# Shaping a minibinder against a Fur family regulator

Our target was a Fur family ferric uptake transcriptional regulator from Pectinatus: MIKNIFKNISQTFIKNGHRLTNQRRIVIEVILNHKTDHMTVEDIYESTKTISPNISLSTVYRIVDFLKQNNIIHKLQVDDDHYFYELINTEGSAIHPHFICKKCGKTIDILNEDILNHAAACQKNITSTYDFKIVSSTILYYGICSNCLEKLKPNALPKKNKKK

And our starting point was this 89-residue minibinder: LRRMVRYLKWEIRLTQRRIRRVRTKIRVYKDIIAQGGENLEWYKAELAQSKRILARLQRELRELERRLRIASARLARALARGDPTDDNQ

Predicted complex (target, then binder):
Amino acid sequence: MIKNIFKNISQTFIKNGHRLTNQRRIVIEVILNHKTDHMTVEDIYESTKTISPNISLSTVYRIVDFLKQNNIIHKLQVDDDHYFYELINTEGSAIHPHFICKKCGKTIDILNEDILNHAAACQKNITSTYDFKIVSSTILYYGICSNCLEKLKPNALPKKNKKK
Amino acid sequence: LRRMVRYLKWEIRLTQRRIRRVRTKIRVYKDIIAQGGENLEWYKAELAQSKRILARLQRELRELERRLRIASARLARALARGDPTDDNQ
Repeated sequence: MIKNIFKNISQTFIKNGHRLTNQRRIVIEVILNHKTDHMTVEDIYESTKTISPNISLSTVYRIVDFLKQNNIIHKLQVDDDHYFYELINTEGSAIHPHFICKKCGKTIDILNEDILNHAAACQKNITSTYDFKIVSSTILYYGICSNCLEKLKPNALPKKNKKK
Repeated sequence: LRRMVRYLKWEIRLTQRRIRRVRTKIRVYKDIIAQGGENLEWYKAELAQSKRILARLQRELRELERRLRIASARLARALARGDPTDDNQ
């Protein structure tokens, strides 16, 4: 699995006239080893530093931007100044929806089996209805988490519980 | 008033975190542009957009700080008078 992913990524680099340098490989490995984590560029940098201590933040930004521009990873936007990255699913793992809190950035992976089955059924129906091959999908639900919602509503704060 | 002060402090912290992220990106992209290389125009466009986002966030922070000063002054007066301050709306 991981060897096949690196082989495919290396082919993508060659097609675009680039090489899979050692630093690029390490950043990709960090992202692969944290697939279920919601990693910002800074998170990727900190993890990469444990393997390659001399890497600069600028180098990590360049590598991440390169991977995004070449459709190896995609950016999951929390807001215009806050986002995280994950690998674009090619094979062997299901794409799962995310809940993203627009206020604090809290991100929840939706792993409930019934929800995933309904999403898969929806994709199958799209394919048959529109004669359309789906090669990738991303499902994002933007909202406000319960903690932030409590802080936004005056009546949602701890009410006067018959005290006072 | 106490809830409003807590809310405004929380909003300020969130906005300050957002500003720090954008400032980091601006610094990094300035370094990348200075080093030269591929996609220079793309990085210049991203830098310009990030500067606009920073200016917006800084305006939002100043407004939140203004609101906090007003809410804090009202809370201080209420405490000095012995008025209820918790869950007052």

Let me walk you around the site. The target offered an acidic stretch, D79, D80 and D81, followed by H82 and Y83. It also presented a helical surface bearing L57, S58, Y61, R62 and D65, and a patch formed by K103, C148, K151 and L152.

The binder's first helix spanned these regions. Its Y7, W10, E11 and L14 met the K103 patch, its R18 and R21 faced the acidic stretch, and its V28, Y29, I32 and Q35 lay along the helical surface. Its second helix added contacts with the target's D65 and D80.

Every structure and binding effect I describe came from computation, not measurement. A script made each mutant from the best binder so far, which I'll call the working design.

## 1. R3→W

With R3→W, predicted binding held about steady against the starting design. Near the beginning of the first helix, the arginine had only grazed the target's P154. Tryptophan laid its broad ring against L152, K153 and P154. You might expect that extra contact to pay, and the contacts don't tell us why it didn't. The mutation was left behind.

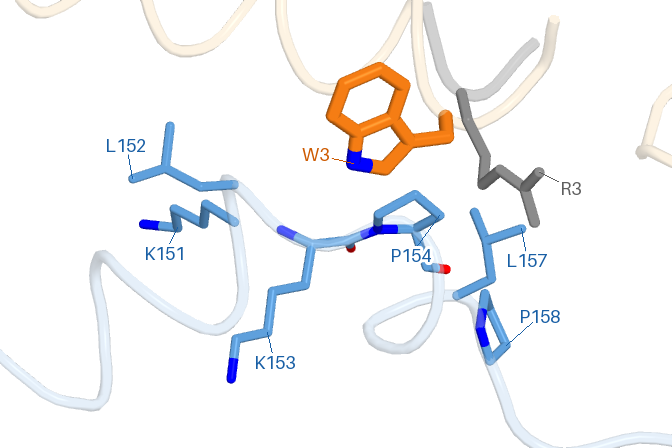
R3→W with target K151, L152, K153 and P154, showing the old side chain in gray, the new one in orange and target residues in blue. Throughout, dashed lines are the polar contacts of just the one model drawn; some don't hold up in repeat predictions, and the text doesn't count them.

## 2. R21→N and D87→W

Taken together, R21→N and D87→W appeared to disfavor binding in the model. R21, in the first helix, had formed a salt bridge with the target's D81 and rested against H82. The shorter, neutral asparagine merely brushed the target's E42, and the binder's R18 also lost its bridge to D80.

Out in a binder loop, D87 had scarcely reached the target's P158, and tryptophan found no lasting contact. I suspect position 21, though this pair couldn't prove it. Neither mutation was kept.

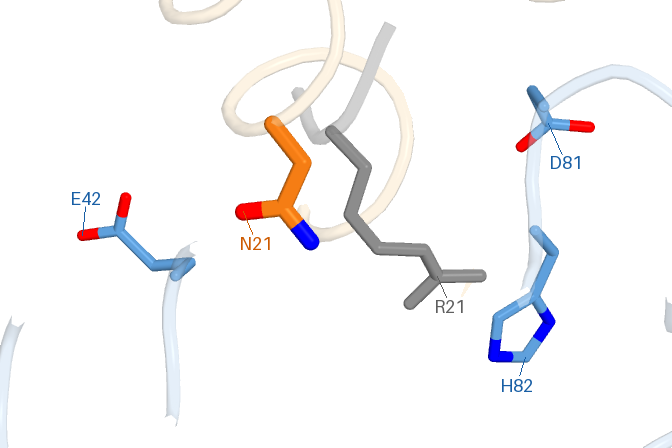
R21→N with target E42, D81 and H82.

## 3. V28→T and Q35→H

Applied to the working design, V28→T and Q35→H were predicted to disfavor binding strongly. Both sat in the first helix, where V28 had nestled against the target's L57, S58 and Y61, and Q35 had hydrogen-bonded to R62.

The mutant couldn't be placed reliably on the target, so I have no new contacts to describe. Threonine may have put a hydroxyl where a methyl fitted better, or histidine may have lacked glutamine's reach. Both were dropped.

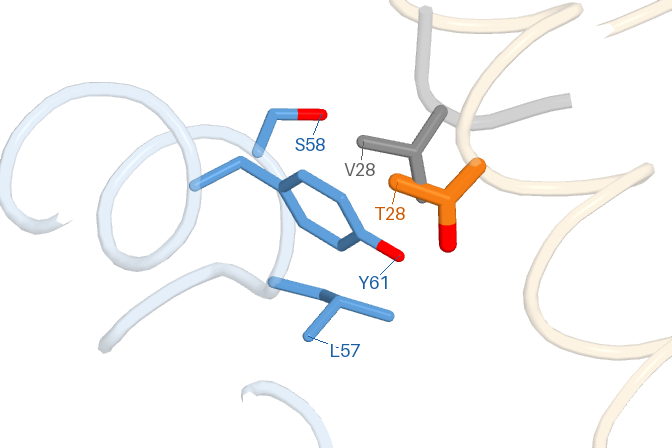
V28→T with target L57, S58 and Y61.

## 4. K25→H

The modelled interaction with the target benefited from K25→H. In the first helix, lysine had hydrogen-bonded to the target's Y83, whereas histidine bonded to Y61. Why should trading partners help? Histidine is compact, can donate or accept a hydrogen bond, and has less flexibility to lose on binding, which perhaps suited this spot by the tyrosines. This mutant became the working design.

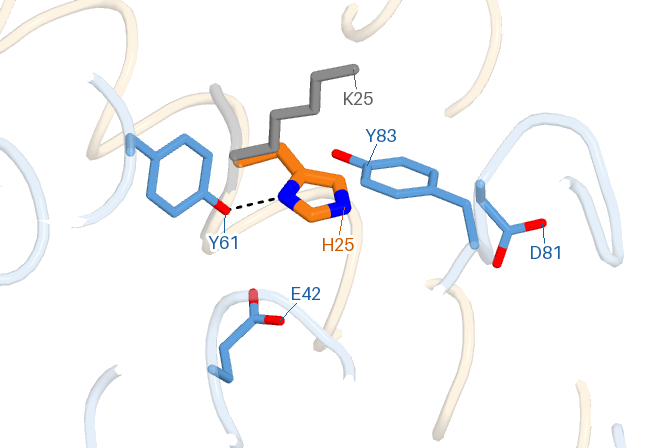
K25→H with target E42, Y61, D81 and Y83.

## 5. R3→E and H25→R

What R3→E and H25→R did to predicted binding was weaken it. In the working design, R3 lay against the target's P154 and N155, and glutamate retained only P154. Arginine at binder position 25 gave up the hydrogen bond to the target's Y61, but leaned on Y61, D81 and Y83, and bonded to Y83 and the D81 backbone.

That sounds like a richer interface, but the binder's R18 lost its bridge to D80, and its V22 lost contact with D81. The long arginine may have disturbed its neighbors, although I can't exclude a cost from the glutamate. The working design kept R3 and H25.

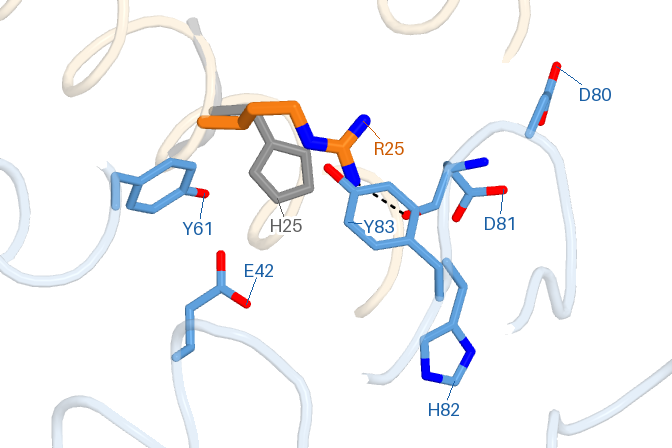
H25→R with target Y61, D80, D81 and Y83.

## 6. R18→E and Q35→L

The way I see it, R18→E with Q35→L was a heavy loss for predicted binding. R18, in the first helix, had made salt bridges with the target's D79, D80 and D81, and a glutamate there would be expected to repel them. Leucine, meanwhile, had no polar group to replace glutamine's hydrogen bond to the target's R62. No trustworthy arrangement of the complex emerged, so both explanations remained inferences. The pair was discarded.

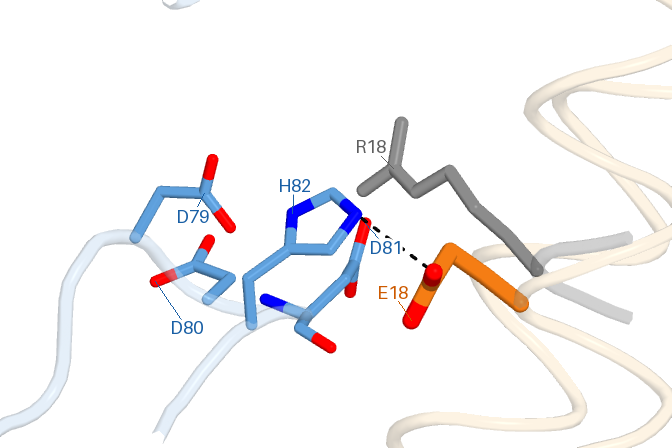
R18→E with target D79, D80, D81 and H82.

## 7. W42→Y and Q49→R

With W42→Y and Q49→R, computed binding improved over the working design. Here we were in the second helix. Tyrosine at 42 rested against the target's D65, as tryptophan had. Glutamine at 49 had lacked a regular partner, but arginine reached across to hydrogen-bond with the target's Y83 and the backbone of D80.

A long, positive hydrogen-bond donor beside an acidic stretch makes chemical sense, but neither mutation was tried alone, so the credit belongs to the pair. Both joined H25 in the working design.

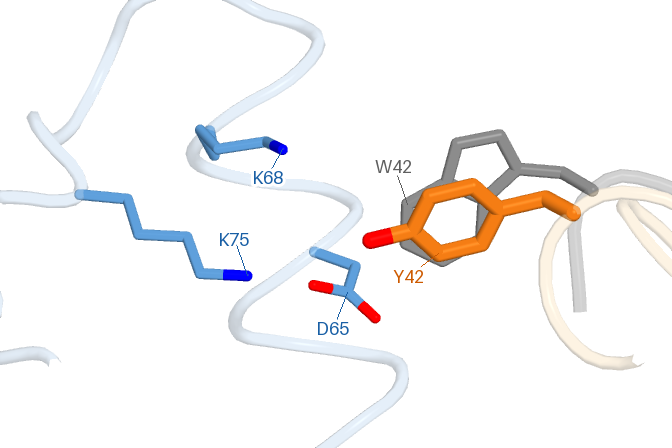
W42→Y with target D65, K68 and K75.

## 8. I32→Y

Taken on its own, I32→Y appeared to disfavor binding sharply in the prediction. Late in the first helix, the working design's I32 sat against the target's S58. Tyrosine spread over S58, Y61 and R62.

Now consider the neighbors. The binder's H25 lost a hydrogen bond that it had by then acquired to the target's D81 backbone. The binder's Y29 and Y43 also came away from Y61 and D65, respectively. My reading is that the ring was too bulky to fit without unsettling them. Isoleucine stayed.

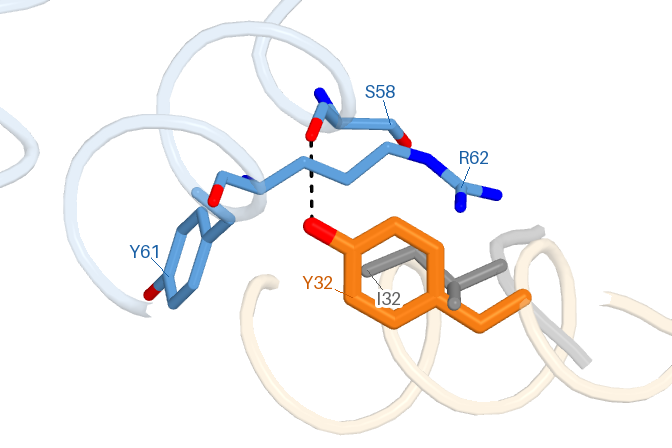
I32→Y with target S58, Y61 and R62.

## 9. R18→Y

Applied to the working design, R18→Y greatly disfavored modelled binding. Tyrosine lay against the target's D81 and H82, but arginine's salt bridges to D79, D80 and D81 were gone. The binder's R21 and H25 also lost their bonds to D81, and its R49 ended up near the target's K75, another positive charge.

This time position 18 changed alone, and the result suggested that aromatic contact was a poor substitute for positive charge at the acidic stretch. R18 was retained.

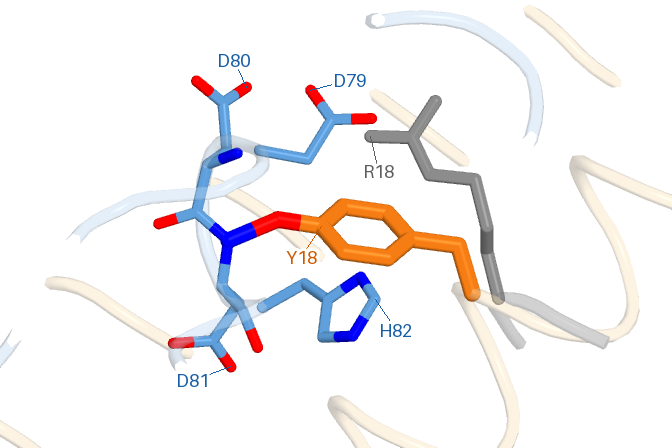
R18→Y with target D79, D80, D81 and H82.

## 10. T24→F and I32→D

The predicted interaction suffered badly with T24→F and I32→D. In the first helix, T24 had skimmed the target's E42, L57 and Y61, while I32 had rested on S58. The mutant had no dependable bound structure. Phenylalanine might have crowded the interface, and aspartate might have paid a price for shedding water where a hydrocarbon had sat. I can't separate those possibilities, and neither mutation went forward.

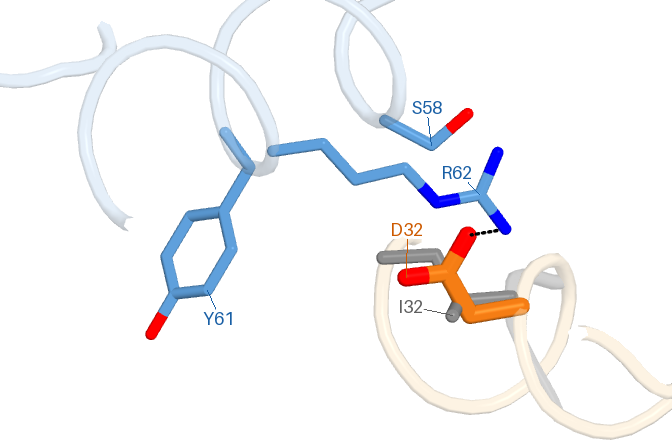
I32→D with target S58, Y61 and R62.

## 11. I32→T

What I32→T did to computed binding was weaken it severely. Where isoleucine had sat against the target's S58, threonine made only glancing contact with S58 and R62. The binder shifted, its H25 lost the bond to the D81 backbone, and its R49 lost the bond to Y83.

Threonine is branched like isoleucine, but smaller and polar. Alongside the tyrosine result, this suggested that the position needed nonpolar bulk of a particular size to keep the binder seated. The working design was unchanged.

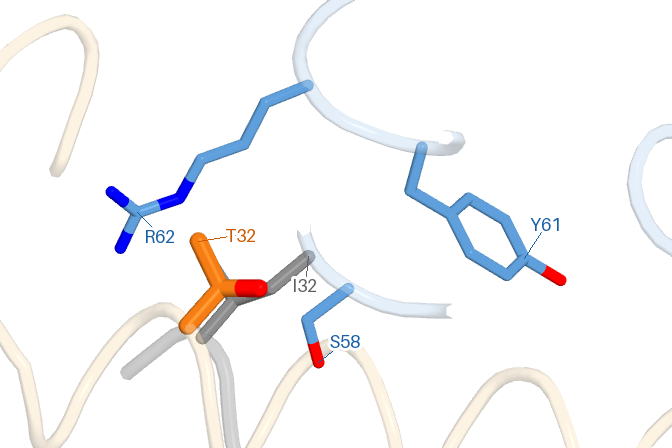
I32→T with target S58, Y61 and R62.

## 12. Y43→H and R49→E

As I read the prediction, Y43→H with R49→E was a loss for binding. In the second helix, Y43 had both pressed against and hydrogen-bonded to the target's D65, which histidine hardly reached. Glutamate at 49 gave up arginine's bonds to the target's D80 backbone and Y83, and found no stable replacement.

The binder moved. Its R18 gained a hydrogen bond to the target's K102 backbone, its Y29 bonded to D65, and its Y42 met Q69, but R18 lost the bridges to D80 and D81. Negative charge near the acidic stretch could have been responsible, as could the shorter ring at 43. Both mutations were set aside.

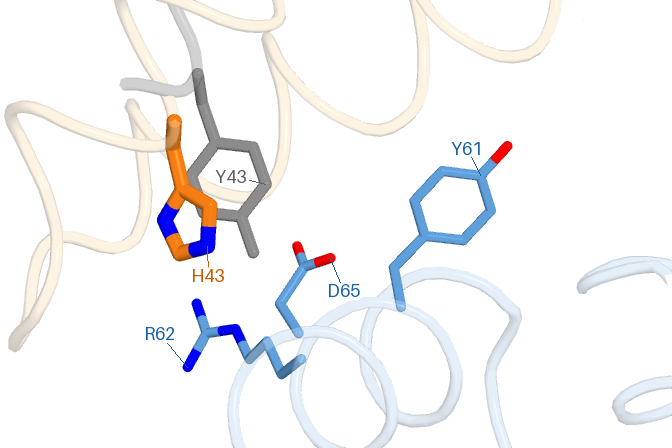
Y43→H with target Y61, R62 and D65.

## 13. R21→K

With R21→K, predicted binding deteriorated relative to the working design. Lysine kept the charge, yet lost arginine's bridge to the target's D81 and its contact with H82, only brushing T40 and E42. Elsewhere in the binder, R18 lost its bridge to D80, and V22 and H25 lost their holds on D81. New links from the binder's Y42 to K68 and its R56 to D81 apparently didn't compensate.

Remember that the asparagine mutant also lost the D81 bridge. Arginine's reach and flat guanidinium group probably mattered beyond charge alone, and R21 stayed.

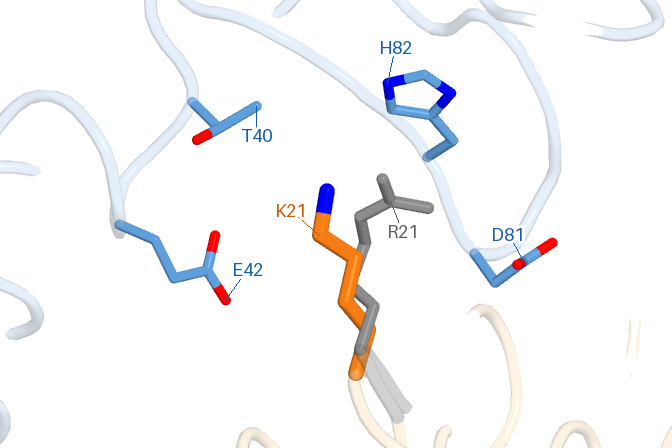
R21→K with target T40, E42, D81 and H82.

## 14. D31→L

Taken on its own, D31→L appeared roughly binding-neutral in the model. Aspartate and leucine alike only skirted the target's S58, so this first-helix position was probably too peripheral for the swap to matter. The binder's Y42 gained a hydrogen bond to the target's D65, without evident benefit. The mutation wasn't adopted.

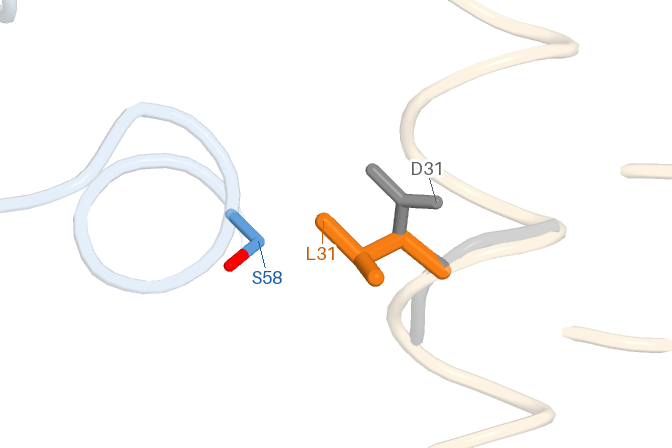
D31→L with target S58.

## 15. L14→V and I32→A

Applied to the working design, L14→V and I32→A were predicted to disfavor binding by a wide margin. Along the first helix, L14 had leaned on the target's K103, and I32 on S58. Both mutations trimmed nonpolar side chains, and the mutant's placement became uncertain. That fitted a need for bulk at 32, though shortening L14 may also have contributed. Neither was kept.

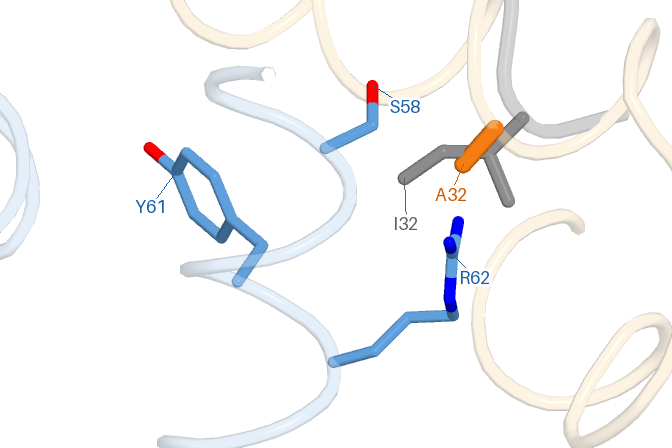
I32→A with target S58, Y61 and R62.

## The final design and what this target wants

The best design overall was mutant 7, carrying K25→H, W42→Y and Q49→R. Its predicted binding was far better than the starting design's, and its interface was modelled with confidence.

Here is its sequence: LRRMVRYLKWEIRLTQRRIRRVRTHIRVYKDIIAQGGENLEYYKAELARSKRILARLQRELRELERRLRIASARLARALARGDPTDDNQ

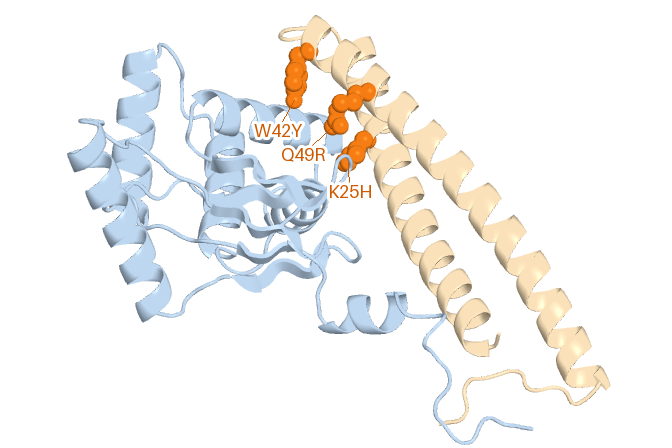
The whole final complex, with the target in pale blue, the binder in pale orange and side chains that differ from the start as orange spheres.

So what should you take home? At the target's acidic stretch, the predictions favor arginines: binder R18 across D79 to D81, and R21 against D81 and H82. They also favor histidine at 25, bonding to the target's Y61 and D81 backbone. On the second helix, they favor R49 reaching the target's Y83 and D80 backbone, with tyrosines at 42 and 43 against D65, although those positions were only changed in pairs.

Along the target's helical surface, they favor medium-sized nonpolar side chains, most clearly binder I32. The evidence for V28, for Q35 bonding to the target's R62, and for L14 over at K103 came only from paired mutations. The binder's Y7, W10 and E11 at the K103 patch, V22 at D81, Y29 at Y61, and I53 and R56 at D80 completed the interface but were never varied.

The predictions argue against removing the positive charge at 18, replacing arginine at 21 even with lysine, and making 32 aromatic, smaller or polar. And when a larger side chain gains contacts, check what its neighbors lose, because the favored designs kept their modelled hold on the acidic stretch.